# Substitutions in a minibinder against a Mogibacterium single-strand binding protein

The binder covers a surface made mostly of β-strands, where aromatic rings, serines and leucines lie among charged side chains. This surface belongs to a single-strand binding family protein from Mogibacterium, and the 81-residue minibinder meets it chiefly with its first and third helices.

Target sequence: MNISSKQEARVFDVKKAENRKNTVSARISTYEGKTKDEKAKYSSWNAAFVGDAYDKATELENKDKIILTNAKVENNYDKEKEKLYLNVTIFDFELLGEDE

Starting binder sequence: NEEVLEIAESFFQFIYDNFSGFSPKTRAKIEAAKERKFAEFKRIVAANAGEPDDDPLYLAAFALQDELLDEAVRIVRENES

Folding the sequences together gives this model.
Amino acid sequence: MNISSKQEARVFDVKKAENRKNTVSARISTYEGKTKDEKAKYSSWNAAFVGDAYDKATELENKDKIILTNAKVENNYDKEKEKLYLNVTIFDFELLGEDE
Amino acid sequence: NEEVLEIAESFFQFIYDNFSGFSPKTRAKIEAAKERKFAEFKRIVAANAGEPDDDPLYLAAFALQDELLDEAVRIVRENES
Repeated sequence: MNISSKQEARVFDVKKAENRKNTVSARISTYEGKTKDEKAKYSSWNAAFVGDAYDKATELENKDKIILTNAKVENNYDKEKEKLYLNVTIFDFELLGEDE
Repeated sequence: NEEVLEIAESFFQFIYDNFSGFSPKTRAKIEAAKERKFAEFKRIVAANAGEPDDDPLYLAAFALQDELLDEAVRIVRENES
């Protein structure tokens, strides 16, 4: 993740979380800029929209572009499953308008 | 389907790059896994040719990226004792 004032992302697989109250879950791609070959670079994360972001996230559709304005990156290793999770918790975001 | 191929390749490269600090043997195994996952993704894209909805391709890219991450962790644990 690039730490700047605004991080561009796209959302995928947007749905209410089945096992968490007031949470929208999604997969997101974060735009990381371009490689030296001028190809777009992306990272991928598991995302949870919580708090004020939950209310706004209920209207998101797959492929929507957003700007992350308040988020926490929290990579977790589950020792029992021996599984690494790349997680982002989103507390606030802005929807990128198609004509703006 | 050029855009989705580019995105998926970038996802898989992102995973590989996070393991760049391990031994050359370990990195080579993870790179081979990355190449297998991208080859599998290309087959999925080809099998979906002509379909107007590409949402399943993005979901497949995320699923394959998850599998690559899991395999990379296993490779490190097996080879970096």

All structures and outcomes here are computed predictions, not measurements. Each step alters the template, meaning the best binder so far, and is compared with it.

Step 1. The substitution is phenylalanine 11 to lysine, in the first helix, where the ring rests against target Ser29, Tyr42, Ser43 and Ser44. Set against the template, this variant is predicted to be a far weaker binder. It cannot be placed reliably on the target, probably because a charge replaces a ring in a sheltered site.

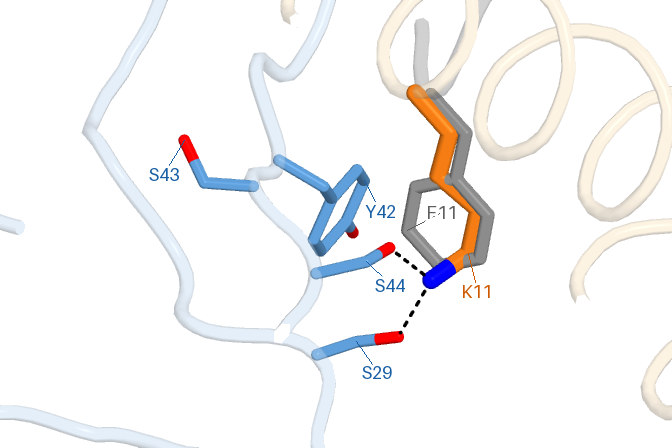
Phenylalanine 11 to lysine, with the old side chain gray, the new one orange, and target Ser29, Tyr42, Ser43 and Ser44 blue. Each close-up shows one of several predicted models, with close polar atoms joined by dashes; the description keeps to bonds found in a majority of the models.

Step 2. Aspartate 66 to tyrosine replaces a third-helix residue that forms a salt bridge with target Arg27. Against the template, it is predicted to leave a poorer binder. The binding arrangement becomes uncertain, plausibly because neutral tyrosine cannot balance the arginine's charge.

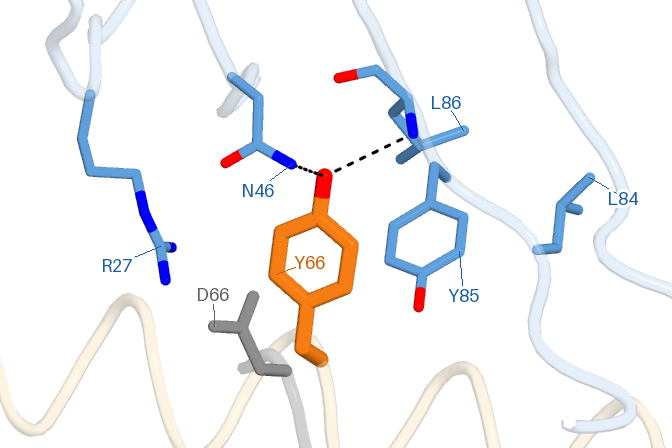
Aspartate 66 to tyrosine, with target Arg27, Asn46, Leu84, Tyr85 and Leu86.

Step 3. Phenylalanine 62 to glutamine changes a third-helix ring lying against target Phe12, Arg27, Ile28 and Ser44. If it is introduced, binding is expected to weaken greatly. No dependable complex emerges; a flexible polar amide is probably a poor replacement for a broad nonpolar face.

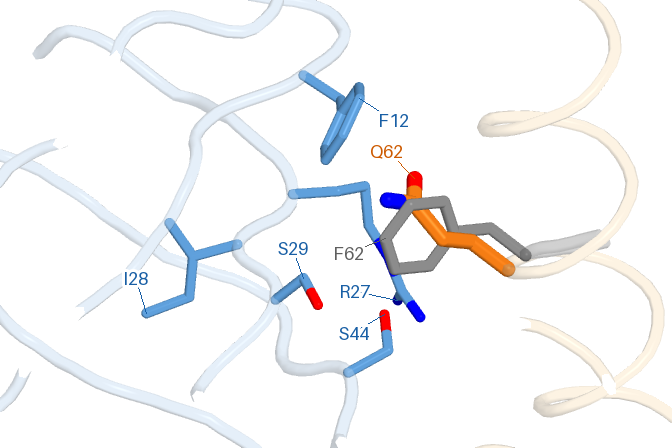
Phenylalanine 62 to glutamine, with target Phe12, Arg27, Ile28 and Ser44.

Step 4. Glutamine 65 to phenylalanine alters a third-helix residue hydrogen-bonded to target Ser44. If it is applied, predicted binding goes up, and the variant becomes the template. The ring packs against target Ser44 and Leu86, while binder Phe14 loses contact with Leu86. Covering this patch seems worth more than the hydrogen bond.

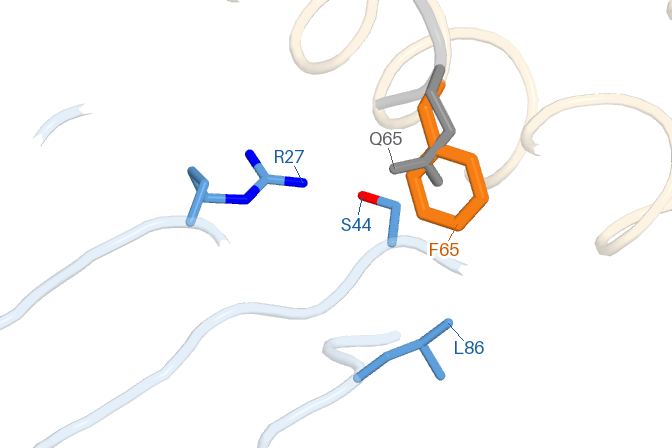
Glutamine 65 to phenylalanine, with target Arg27, Ser44 and Leu86.

Step 5. Phenylalanine 14 to isoleucine replaces a first-helix ring touching target Ser43. Predicted affinity shows little departure from the template, which is retained. Isoleucine touches target Lys41 instead, apparently trading one modest contact for another.

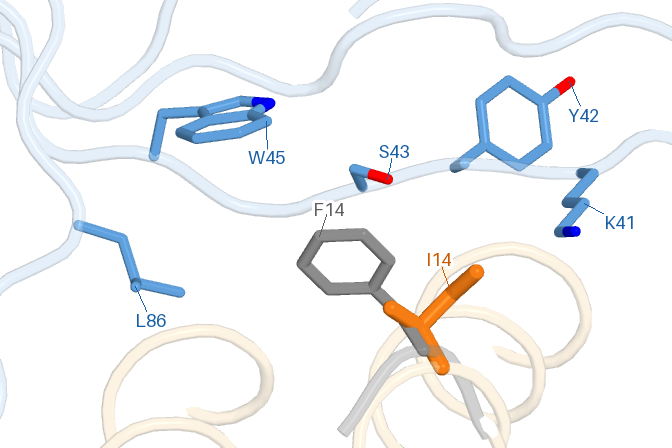
Phenylalanine 14 to isoleucine, with target Lys41, Ser43 and Trp45.

Step 6. Phenylalanine 62 to serine puts a small hydroxyl side chain where the ring meets target Phe12, Arg27, Ile28 and Ser44. The variant is modelled as a far weaker binder than the template. Its position on the target is unresolved, and serine is probably too small and polar to fill the site.

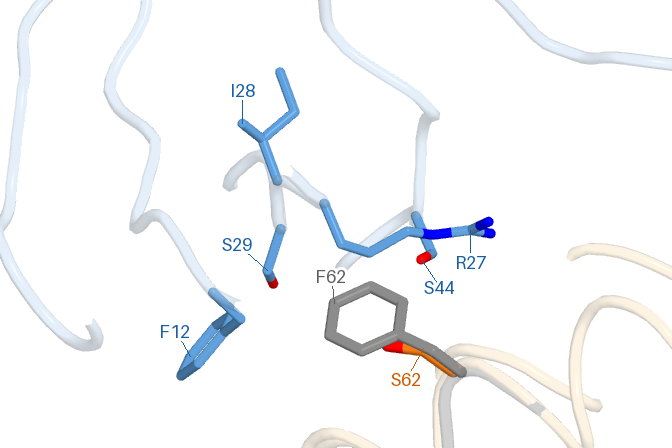
Phenylalanine 62 to serine, with target Phe12, Arg27, Ile28 and Ser44.

Step 7. Phenylalanine 14 to glutamine comes with valine 73 to asparagine, in the third helix. The old residues touch target Ser43 and Leu84, respectively. The pair is predicted to make a far better binder, and both enter the template.

Gln14 keeps the Ser43 contact and hydrogen-bonds to the target backbone at Ser44; Asn73 bonds to that backbone at Leu84 and touches target Lys83. Elsewhere, binder Glu6 gains a bond to target Ala40, and binder Asn18 engages target Asn75 and Leu84. Binder Leu69 leaves target Leu86, and salt bridges from binder Asp70 and Arg77 disappear. The amides probably satisfy exposed backbone groups on the strands, though this step cannot divide the credit.

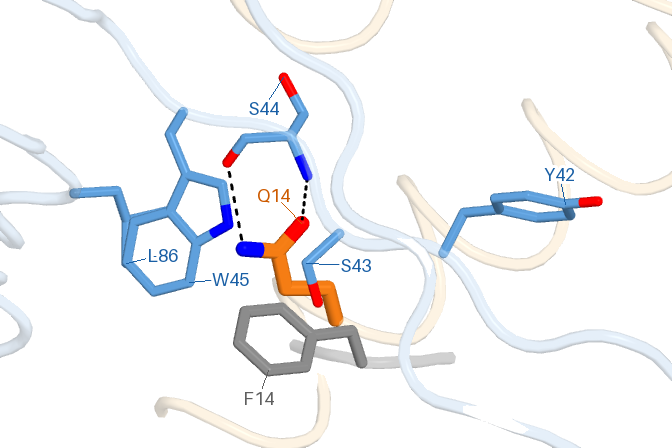
Phenylalanine 14 to glutamine, with target Ser43, Ser44 and Trp45.

Step 8. Glutamate 6 to isoleucine changes a first-helix residue that touches target Ala40 and hydrogen-bonds to its backbone. With this substitution, binding is expected to stay about the same, and the template stands. Isoleucine only grazes target Ala40 and Tyr42, suggesting that the original bond contributes little.

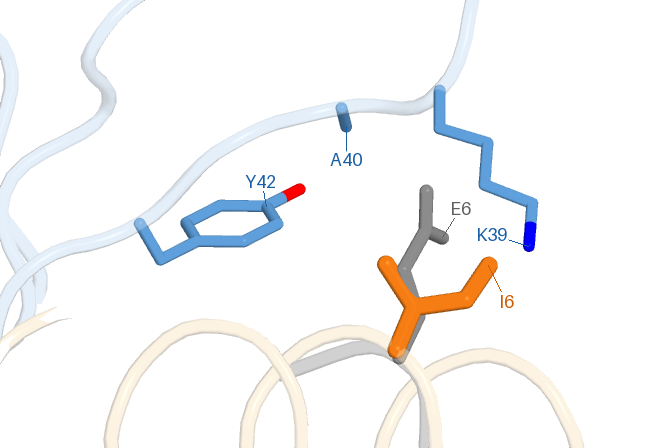
Glutamate 6 to isoleucine, with target Lys39, Ala40 and Tyr42.

Step 9. Tyrosine 58 to isoleucine replaces a third-helix ring resting on target Phe12 and Lys63. If it is applied, predicted binding goes down. Isoleucine keeps only Phe12, probably for lack of reach. Binder Asp55 now packs against target Lys63, but polar links to target Arg10, Ala40 and Asn62 are lost.

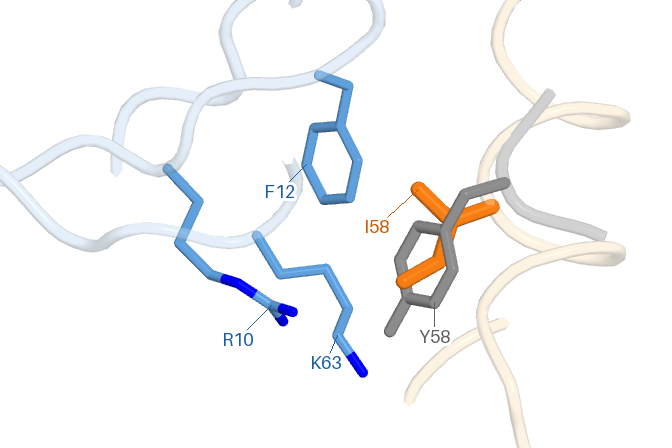
Tyrosine 58 to isoleucine, with target Arg10, Phe12 and Lys63.

Step 10. Phenylalanine 62 to glutamate changes a ring that, in this template, contacts target Phe12 and Arg27. Predicted affinity declines steeply. Glutamate forms a salt bridge with target Arg27 and a hydrogen bond with Ser44, but leaves Phe12. Links to target Arg10 and Asn62 also go, while binder Val76 meets target Tyr77. Even a complementary charge seems unable to replace the aromatic packing.

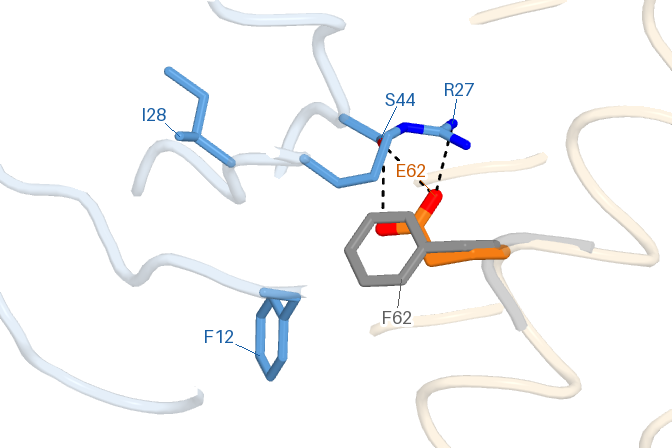
Phenylalanine 62 to glutamate, with target Phe12, Arg27, Ile28 and Ser44.

Step 11. Aspartate 55 to threonine alters a residue early in the third helix that hydrogen-bonds to target Asn62 and pairs with target Lys63. Set against the template, the variant is a stronger predicted binder and is carried forward. Threonine gives up both polar links and rests against Asn62, while binder Leu59 reaches target Phe12. The added packing may outweigh an exposed salt bridge.

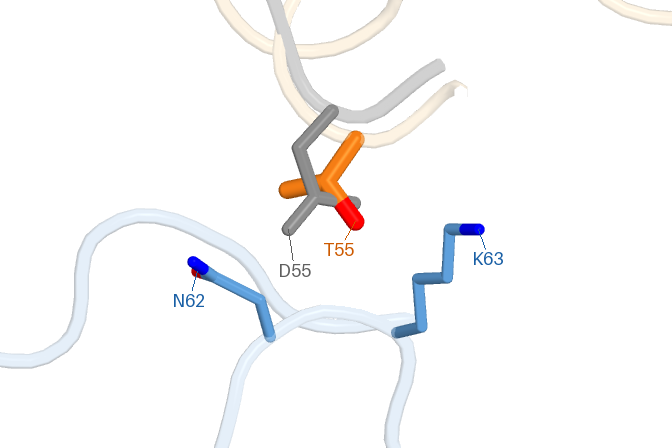
Aspartate 55 to threonine, with target Asn62 and Lys63.

Step 12. Isoleucine 7 to tryptophan, in the first helix, accompanies tyrosine 58 to phenylalanine. The isoleucine touches target Tyr42, and the tyrosine target Phe12 and Lys63. Together they are predicted to leave a far poorer binder. Trp7 contacts target Phe12, Ser29 and Tyr42, hydrogen-bonding to Ser29, while Phe58 keeps only Phe12. Binder Phe62 loses target Ser44, and binder Asn73 loses target Lys83. The bulky indole may displace neighbouring contacts, but neither substitution is tested alone.

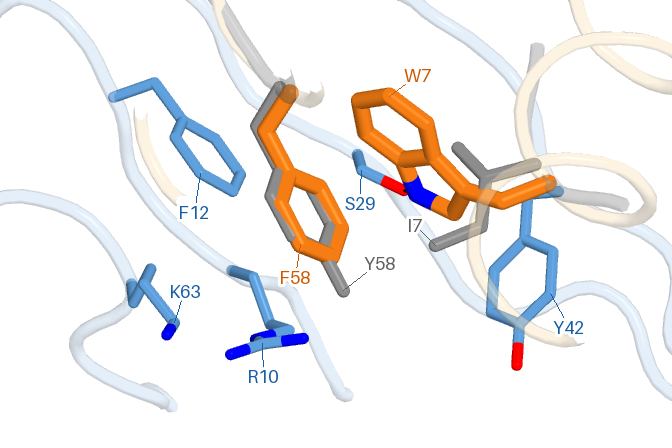
Isoleucine 7 to tryptophan and tyrosine 58 to phenylalanine, with target Phe12, Ser29, Tyr42 and Lys63.

Step 13. Glutamine 14 to histidine replaces the amide that touches target Ser43 and bonds to the Ser44 backbone. If it is introduced, binding is expected to weaken. Histidine lies against target Ser43, Trp45 and Leu86 without that bond, perhaps because its rigid ring cannot aim a polar atom suitably.

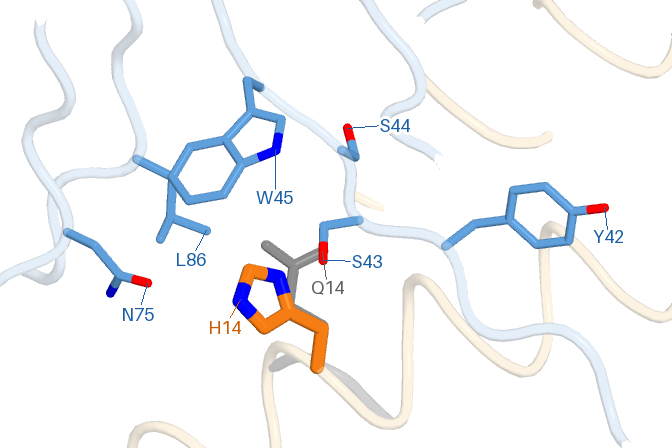
Glutamine 14 to histidine, with target Ser43, Ser44, Trp45 and Leu86.

Step 14. Glutamine 14 to phenylalanine returns the starting residue to the site where glutamine meets target Ser43 and the Ser44 backbone. With it applied, modelled binding goes down. The ring touches target Ser43, Trp45 and Leu86. Since binder Asn73 remains, this isolates a contribution from Gln14, most likely its backbone hydrogen bond.

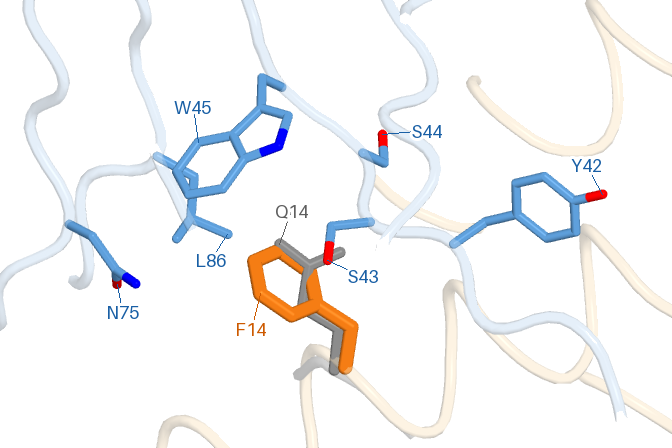
Glutamine 14 to phenylalanine, with target Ser43, Ser44, Trp45 and Leu86.

Step 15. Glutamine 14 to leucine is paired with phenylalanine 65 to isoleucine. The glutamine engages target Ser43 and Ser44, and the ring covers target Ser44 and Leu86. Predicted affinity falls far below the template's. No trustworthy placement results; removing both the amide and the ring may undermine the hold around Ser44, though their shares are unknown.

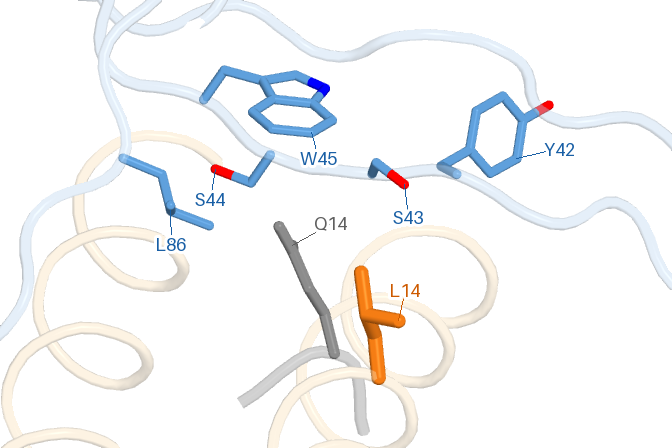
Glutamine 14 to leucine, with target Ser43, Ser44, Trp45 and Leu86.

Step 16. Isoleucine 7 to valine shortens a side chain resting on target Tyr42. The variant is predicted to be a roughly equivalent binder, and the template keeps isoleucine. Valine still reaches Tyr42, so the extra carbon appears dispensable.

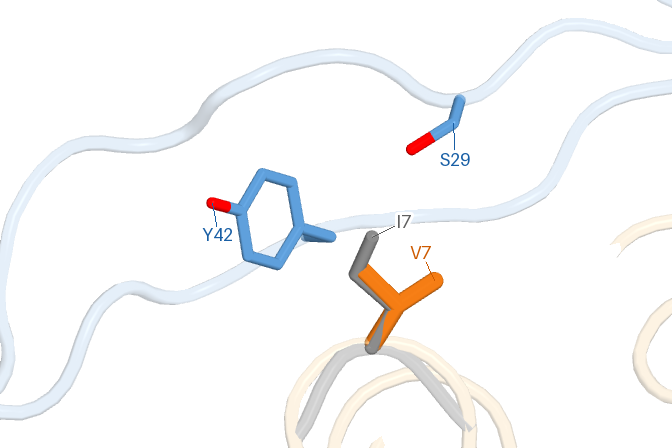
Isoleucine 7 to valine, with target Ser29 and Tyr42.

Step 17. Phenylalanine 11 to aspartate replaces the ring against target Ser29, Tyr42, Ser43 and Ser44. Against the template, it is predicted to give a far poorer binder. Aspartate contacts only Ser44, bonding to its backbone. Binder Phe62 loses target Ile28 and Ser44, although binder Arg77 regains its salt bridge with target Glu82. As with lysine, lost ring packing and a sheltered charge are the likely costs.

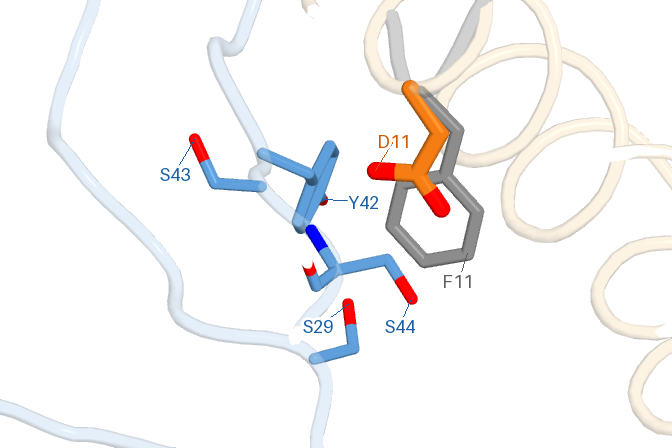
Phenylalanine 11 to aspartate, with target Ser29, Tyr42, Ser43 and Ser44.

Step 18. Valine 76 to lysine changes a third-helix residue that only brushes target Tyr77. If it is introduced, binding is expected to weaken sharply. Lysine makes the same glancing contact, so the contacts do not explain the result.

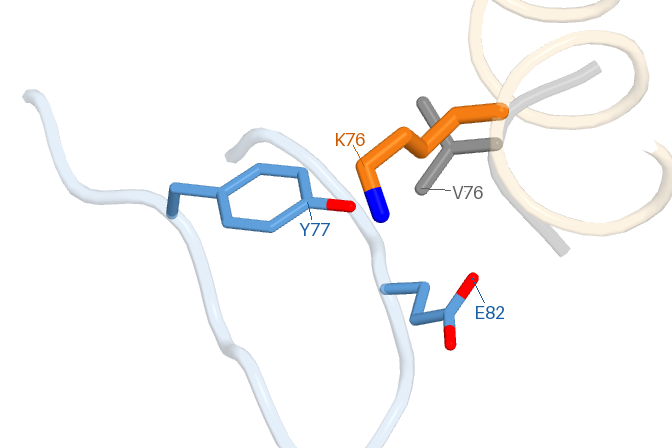
Valine 76 to lysine, with target Tyr77 and Glu82.

Step 19. Asparagine 18 to glutamine lengthens a first-helix amide that hydrogen-bonds to target Asn75 and touches target Leu84. If it is applied, predicted binding goes down. Both contacts persist and offer no explanation, though the longer chain may be costlier to hold in place.

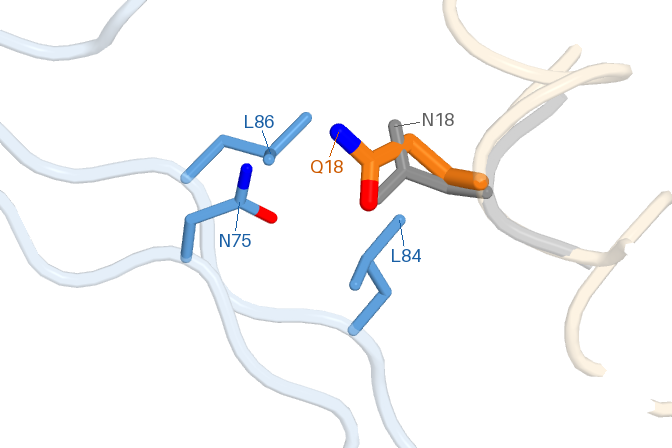
Asparagine 18 to glutamine, with target Asn75, Leu84 and Leu86.

The best design overall is the template from step 11, predicted to bind far better than the start, with a confidently modelled interface. It carries phenylalanine 14 to glutamine, aspartate 55 to threonine, glutamine 65 to phenylalanine and valine 73 to asparagine.

Final binder sequence: NEEVLEIAESFFQQIYDNFSGFSPKTRAKIEAAKERKFAEFKRIVAANAGEPDDTPLYLAAFALFDELLDEANRIVRENES

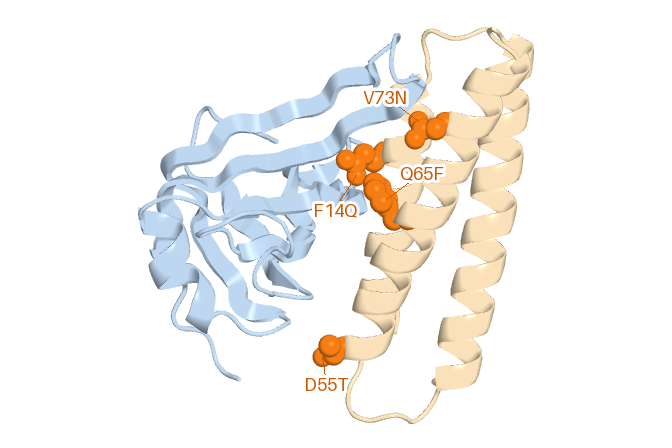
The whole final complex, with the target pale blue, the binder pale orange and side chains that differ from the start as orange spheres.

The predictions favor an aromatic centre on the binder: Phe11 over target Ser29 and Tyr42 to Ser44, Phe62 against target Phe12 and Arg27, and Phe65 over target Ser44 and Leu86. Beside it, they favor binder Tyr58 spanning target Phe12 and Lys63, Asp66 paired with target Arg27, and threonine at 55. Amides suit the neighbouring strands, with binder Gln14 bonding to the target backbone and Asn18 to target Asn75; binder Asn73 also bonds to backbone, though it is only introduced as part of a pair. Binder position 6 tolerates isoleucine, and position 7 valine.

The predictions argue against charge at binder position 11, polar residues at 62, rings in place of Gln14, a longer amide at 18, lysine at 76, and Trp7 combined with Phe58. Above all, they favor keeping the rings at 11 and 62, even where a replacement offers a new hydrogen bond or salt bridge.